Target, a CoA-binding domain-containing protein: MLPATAPGDNRDMSTSPHRNDDTVIRHLLTTPATWAVVGLSANTQRTAYGVSQFLRSTLGHRIIPVHPRAEEALGETGYAALADIPDGTAVEVVDLFVNSSLVGTIVDEAIAQKDRLGIQALWLQLGVVDEAAAARAAEAGLDVVMNTCPKIEYPRFRV

Starting design, a 90-residue minibinder: MTSDEVIDAFYDFFYGDYSSDEEEAFEDLIAIAADNGDLLSDEELERNMSNLLIFADRDDPEGFDYLREAFAGSSAEDKILRLIARYEEQ

This is the structural model for those sequences.
Amino acid sequence: MLPATAPGDNRDMSTSPHRNDDTVIRHLLTTPATWAVVGLSANTQRTAYGVSQFLRSTLGHRIIPVHPRAEEALGETGYAALADIPDGTAVEVVDLFVNSSLVGTIVDEAIAQKDRLGIQALWLQLGVVDEAAAARAAEAGLDVVMNTCPKIEYPRFRV
Amino acid sequence: MTSDEVIDAFYDFFYGDYSSDEEEAFEDLIAIAADNGDLLSDEELERNMSNLLIFADRDDPEGFDYLREAFAGSSAEDKILRLIARYEEQ
Repeated sequence: MLPATAPGDNRDMSTSPHRNDDTVIRHLLTTPATWAVVGLSANTQRTAYGVSQFLRSTLGHRIIPVHPRAEEALGETGYAALADIPDGTAVEVVDLFVNSSLVGTIVDEAIAQKDRLGIQALWLQLGVVDEAAAARAAEAGLDVVMNTCPKIEYPRFRV
Repeated sequence: MTSDEVIDAFYDFFYGDYSSDEEEAFEDLIAIAADNGDLLSDEELERNMSNLLIFADRDDPEGFDYLREAFAGSSAEDKILRLIARYEEQ
């Protein structure tokens, strides 16, 4: 019998693949909290806008827009980065609509702000994948949901 | 193009909707940056070009060669070359 994997071909030795935990997903979607949405601008045609409306209107979350333009969205003050969110603001979830190549940088920023903002979880949206960044976030004590969307998941866990 | 339009092209790629044709979108962004880099301040150019390096440094050993070729002869050539050198030294 041949080995399941050849020892010399293990090019992804840094981490095991991330697996989403349905218990975490259910908790994040059904427990109203503050979500900082990275990628949310005033542009109503972007996916981040529609998902943020859903999070706010259907699930009762507070939304903080985060985007380099720092634009107001959904009636909330926008910030250019997580570090710009004022001290004393609690942010339980950071939701990431950021290209997979750049998302690791933003995950590291969220880890750095974790204690100041009270961040408990990162949600990398559908199509956003960075296994190494997910592993770093998990090592820092954050829950991670990756490559899915609240609008897709919520019907599966309806209260 | 205006400087705001160039900056928005960077934001659309890195903070916008996702595309199944990422490589093509990246090549389009590079062309915009090479053709219009003179519209940006040095700080704006360095910040946005640094994101190009992050994308190009994905498991693609030819990514930086593509950047060198794309910016050759442009007003931003010296800037991209210095950023690549700094990035590779880290």

The site consists mostly of target loops. It offers the positive charges of R46 and R69, the rings of H67 and P68, and a stretch from F97 to L102 that mixes hydrophobic and small polar side chains. The binder meets it mainly through helices 1 and 3. All structures and binding effects here are computed and would need testing at the bench. Each mutant is built on the best design so far, called the baseline.

Against the baseline, N51A likely loses on predicted binding, by a wide margin. In binder helix 3, N51 rests against target L102. Alanine removes the amide and shortens the side chain, and the mutant has no reliable modelled pose. The position seems to need more reach or polarity than a methyl group supplies.

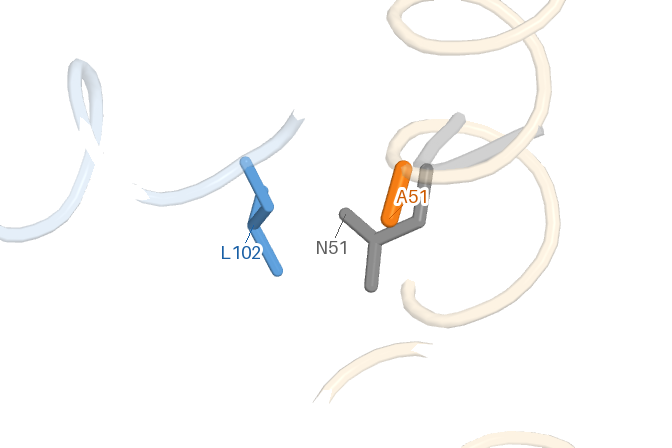
N51A beside target L102, with the old side chain in gray, the new one in orange and the target in blue. Dashes in these pictures mark polar contacts in a single prediction; only those that persist from model to model count as bonds in the text.

The binder with D8T is predicted to be a much weaker hit than the baseline. D8, in helix 1, forms a salt bridge with target R69. With threonine there, the binder cannot be placed with confidence. Losing the charge is the likely cause, though a beta-branched residue also suits a helix poorly.

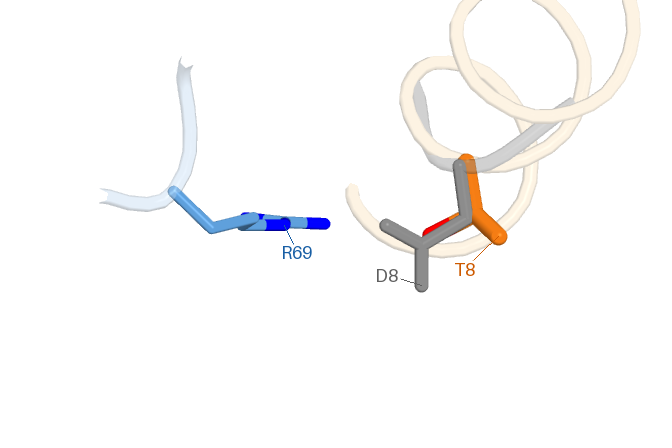
D8T laid onto the earlier design's pose, beside target R69.

F13M leaves the design a weaker predicted binder. Both side chains at this helix 1 position only graze target N99, but nearby binder Y15 loses its packing against target L102. The effect may therefore be indirect, with the flexible methionine changing how the end of the helix sits.

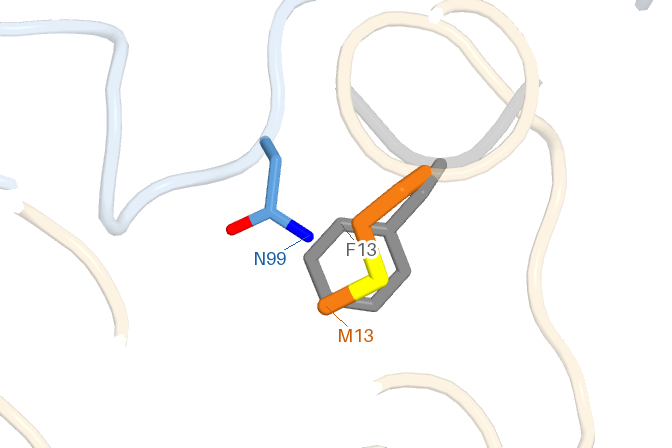
F13M, shown with target N99.

Against the baseline, F13I+S20M likely wins on predicted binding. I13 still only brushes target N99. In the following binder loop, S20 has no lasting target contact, whereas M20 makes a backbone hydrogen bond to N99. The pose shifts: binder Y18 also gains a backbone hydrogen bond to N99, and binder E22 and F26 settle against target S101. In exchange, binder D17 gives up its hydrogen bonds to target T47, and E22 its bond to N99.

Since the new bonds use the backbone, the benefit plausibly comes from a better seated loop, though neither mutation can be credited alone. Both are carried forward as the new baseline.

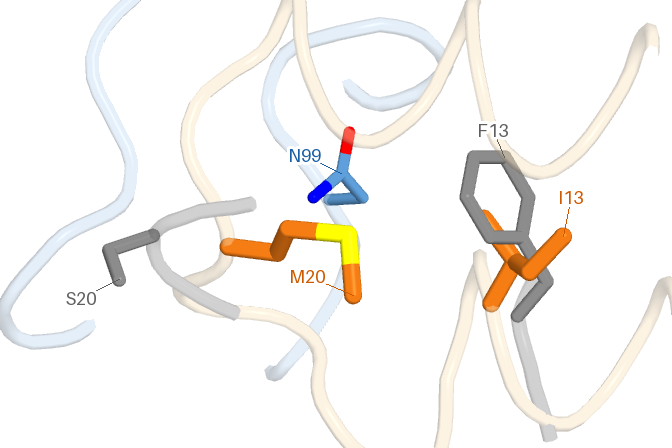
F13I+S20M, shown with target N99.

The binder with Y11D+E23L is a far weaker computed hit than the baseline. In helix 1, the Y11 ring lies across target H67, P68 and R69. Aspartate trades that packing for a salt bridge to target R46 and a hydrogen bond to H67. In helix 2, E23L loses only glancing contact with target M1 and P3.

The pose moves, bringing binder I7 onto target R69 and giving binder D17 a backbone hydrogen bond to target N99. Binder Y18 now packs against N99 in place of bonding to it, while binder Y15 leaves target L102 and binder F26 leaves target S101. The new polar contacts apparently do not repay the wider disruption.

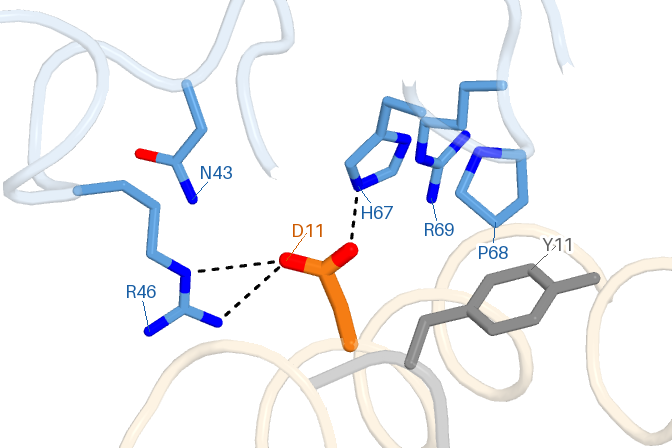
Y11D among target N43, R46, H67, P68 and R69.

N51Q+Y66Q leaves the design about as good a predicted binder. In the current baseline, binder N51 hydrogen bonds to target T105 and the backbone of target S101. The longer glutamine keeps the T105 bond and leans on target L102. In helix 4, Y66Q exchanges packing on target M1 for faint contact with target L2 and P3. Set beside the alanine result, this suggests that an amide at position 51 is useful at either length. Neither mutation is kept.

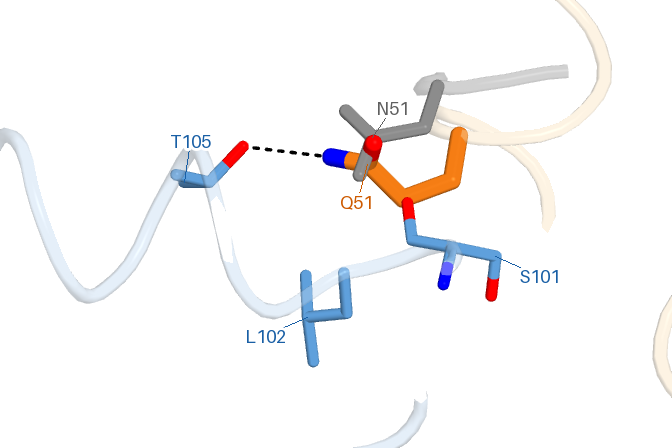
N51Q with target S101, L102 and T105.

Against the baseline, F26I+E27N likely loses heavily on predicted binding. Both positions lie in helix 2, where F26 presses against target S101 and E27 has no steady partner on the target. The mutant yields no trustworthy pose. Replacing the broad ring with a smaller, branched side chain is a plausible cause, but the two mutations are not separated.

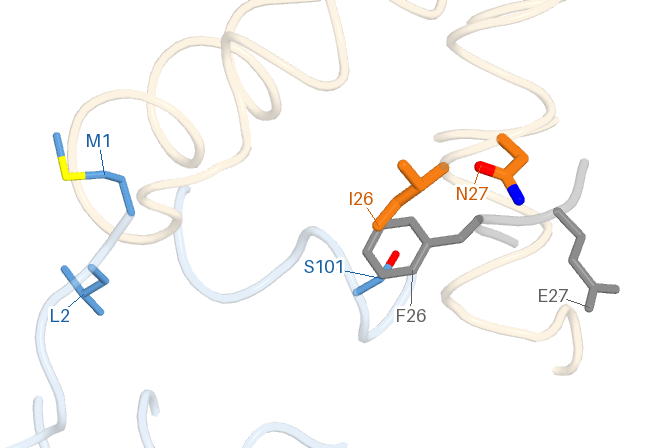
F26I+E27N with target M1, L2 and S101.

The binder with A25N+F26S is expected to be a much weaker hit than the baseline. A25 in helix 2 just reaches target N99 and S101, and its neighbour F26 covers S101. No dependable pose emerges. Asparagine may crowd a tight spot, serine removes the aromatic surface, and both favor a helix less than the residues they replace.

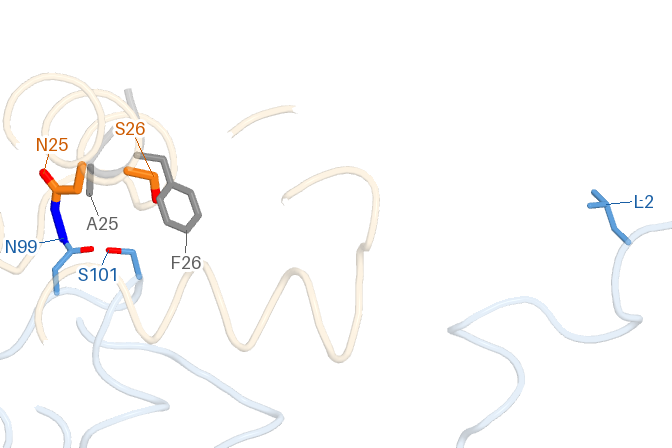
A25N+F26S with target L2, N99 and S101.

D12Y+D60F leaves the design a far weaker predicted binder. D12 in helix 1 pairs with the charge of target R46, while D60, in a binder loop, skims target L2. With both acids turned aromatic, the placement of the binder becomes uncertain. Tyrosine cannot replace the salt bridge, which makes D12Y a natural suspect, although D60F may contribute.

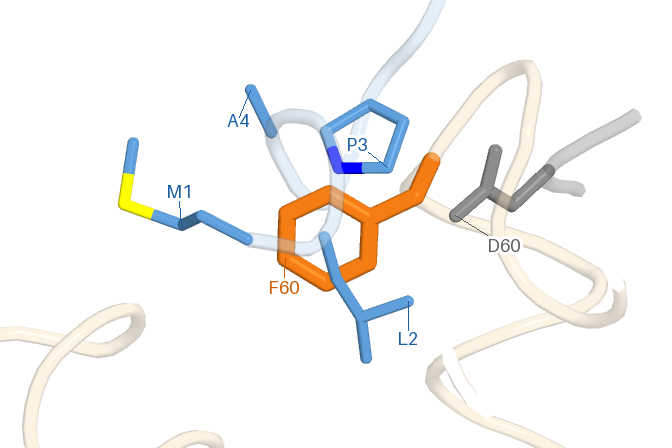
D60F laid onto the earlier design's pose, with target M1, L2, P3 and A4.

Against the baseline, D17T likely loses a great deal of predicted binding. Binder loop residue D17 now has only marginal contact with target R46 and N99, yet the mutant finds no convincing pose. The contacts do not explain this. Aspartate may help shape the loop or attract R46 from a distance.

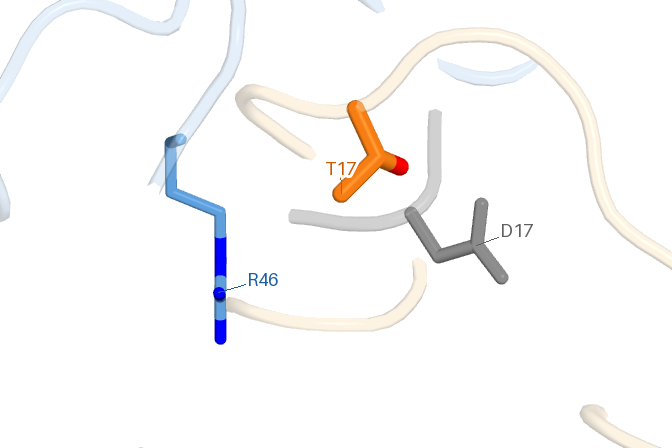
D17T, shown with target R46.

The binder with D4N is modelled as a much weaker hit than the baseline. D4, early in helix 1, makes a backbone hydrogen bond to target R69. Asparagine is nearly the same size and could in principle keep that bond, but the complex is no longer confidently predicted. The negative charge probably matters, either by attracting R69 or by stabilizing the start of the helix.

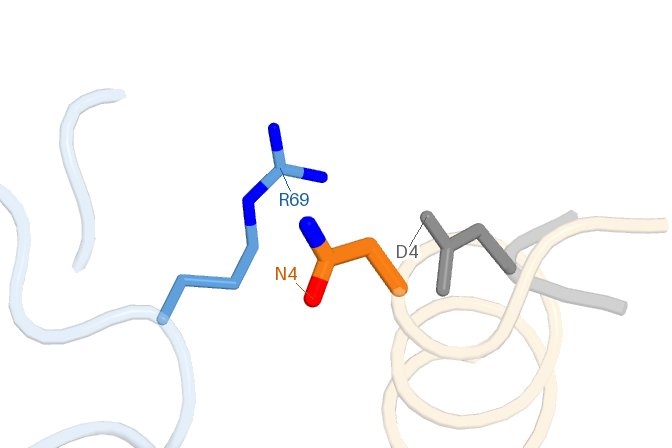
D4N, shown with target R69.

Y15F leaves the design a much weaker predicted binder. At the end of helix 1, Y15 nestles among target G39, H67, P68, V98 and L102. Phenylalanine lacks only the hydroxyl, yet no reliable pose remains. The polar tip appears important, though the baseline shows no hydrogen bond from it to the target that would explain why.

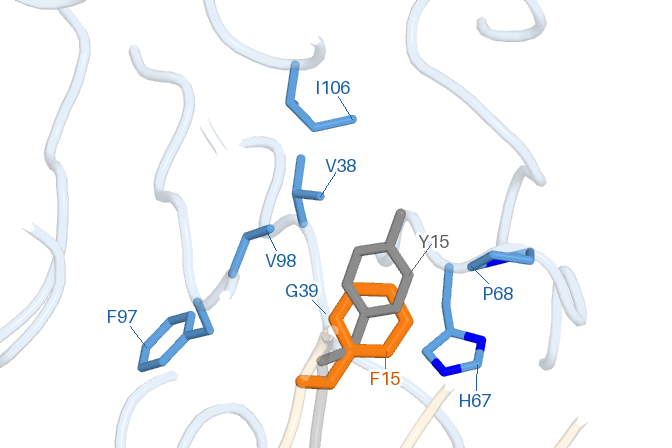
Y15F among target V38, G39, H67, P68, F97, V98 and I106.

Against the baseline, F14W+L52I likely ties on predicted binding. Like F14, W14 in helix 1 makes a backbone-to-backbone hydrogen bond with target N99 and lies against target L102. Position 52 in helix 3 has no persistent target contact with either residue. There seems to be room for a larger ring but little to gain from it, and the baseline stands.

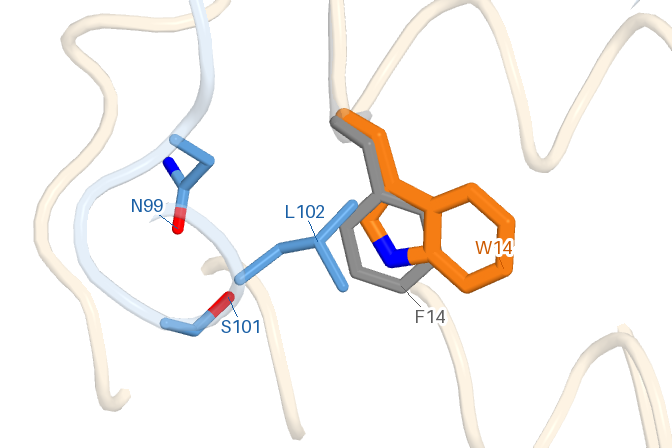
F14W with target N99, S101 and L102.

The binder with Y18F+A25L is a far weaker predicted hit than the baseline. From the binder loop, Y18 fits against target T47, F97, V98 and V128 and makes a backbone hydrogen bond to target N99. Binder A25 sits at the fringe of target N99 and S101. The mutant cannot be positioned reliably. The missing hydroxyl, the added bulk of leucine, or both could be responsible.

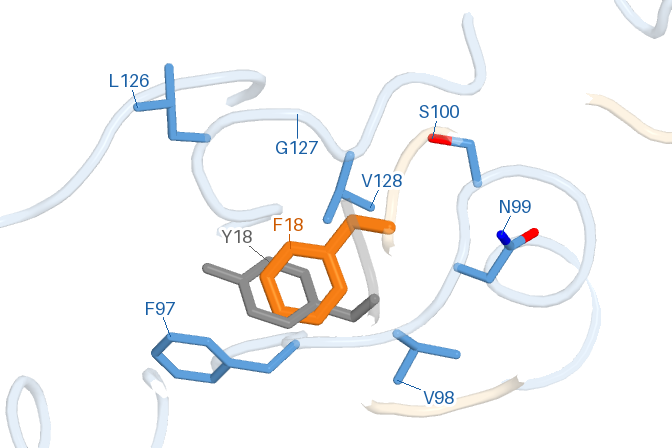
Y18F with target F97 to S100 and L126 to V128.

E27S leaves the design an about equally good predicted binder. Neither side chain at this helix 2 position holds a contact with the target, so the charge looks dispensable. That points toward F26I as the more likely problem in F26I+E27N, although serine and asparagine need not behave alike. E27S is not kept.

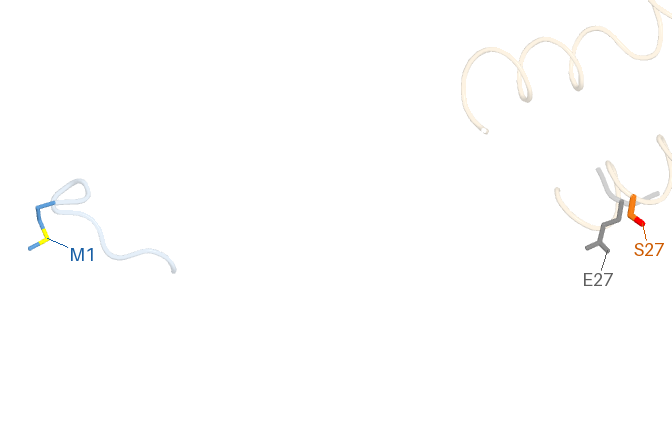
E27S, shown with target M1.

Against the baseline, F26S+D60F likely loses by a large margin on predicted binding. Serine gives up the packing of binder F26 on target S101, and F60 lacks the light touch of D60 on target L2. Binder N51 also loses its hydrogen bond to the S101 backbone. Every mutant that removes the F26 ring fares poorly, which suggests that it supports this side of the interface, but each also carries a second mutation.

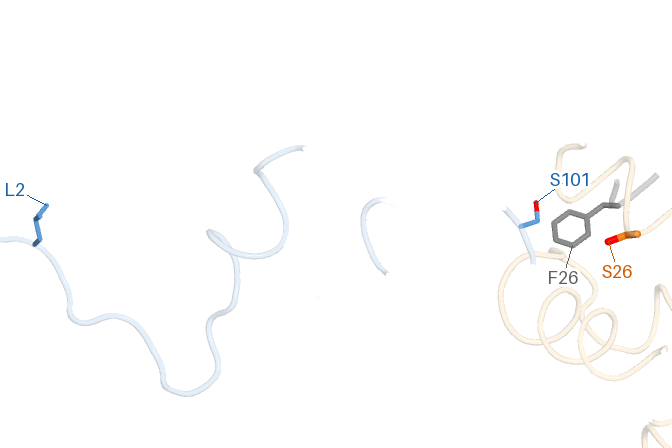
F26S with target L2 and S101.

The binder with R58K is predicted to be a stronger hit than the baseline. R58 in helix 3 meets target S101 in the starting design but has no steady target contact in the baseline, and lysine makes none either. Elsewhere, binder Y11 stops packing against target H67. The contacts do not account for the gain, which might arise within the binder itself. R58K is carried forward.

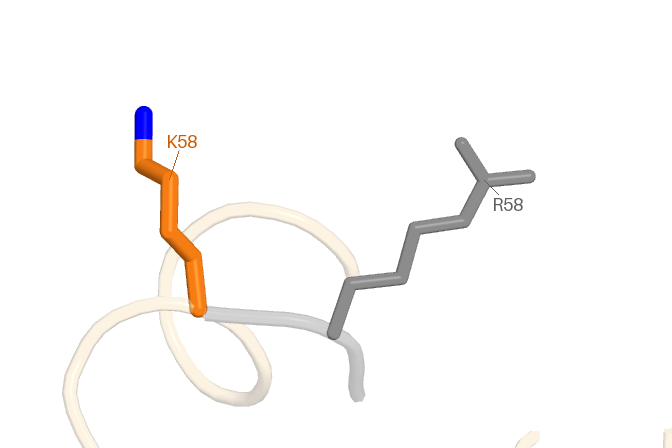
R58K with the old binder laid onto the new pose, and no target residue close enough to draw.

The best design overall is F13I+S20M+R58K, with a confidently modelled interface and far better predicted binding than the start: MTSDEVIDAFYDIFYGDYSMDEEEAFEDLIAIAADNGDLLSDEELERNMSNLLIFADKDDPEGFDYLREAFAGSSAEDKILRLIARYEEQ

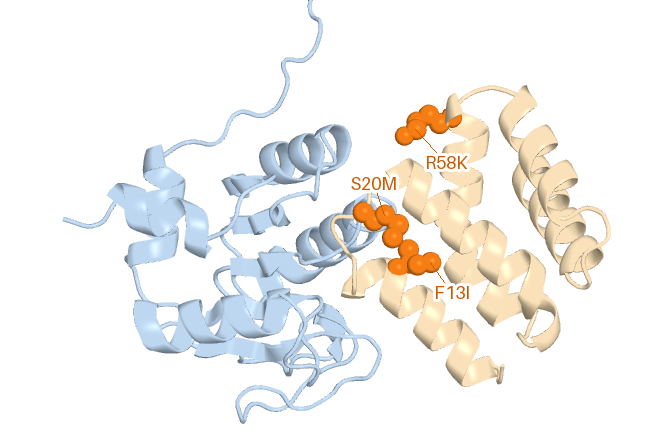
The final complex, with the target in pale blue, the binder in pale orange and the side chains changed by F13I+S20M+R58K as orange spheres.

For this target, the predictions favor an acidic face on binder helix 1, with D4 and D8 toward target R69 and D12 toward target R46. They also favor aromatic side chains against the target loops: Y11 on P68 and R69, phenylalanine or tryptophan at position 14 on L102, Y15 between the H67 and V98 loops, and Y18 against F97 and V128. Backbone hydrogen bonds from binder positions 14, 18 and 20 hold target N99, in a pose that arrives with I13 and M20 together. Binder E22 and F26 cover target S101, and an amide at position 51 reaches target T105. Aspartate at 17 and lysine at 58 are preferred despite little or no direct contact.

The predictions disfavor neutralizing the interface acids, removing the Y15 hydroxyl, shrinking position 51 to alanine, and placing methionine at 13. On the less certain evidence of paired mutations, they also argue against replacing Y11, Y18 or F26, enlarging A25, or putting phenylalanine at 60.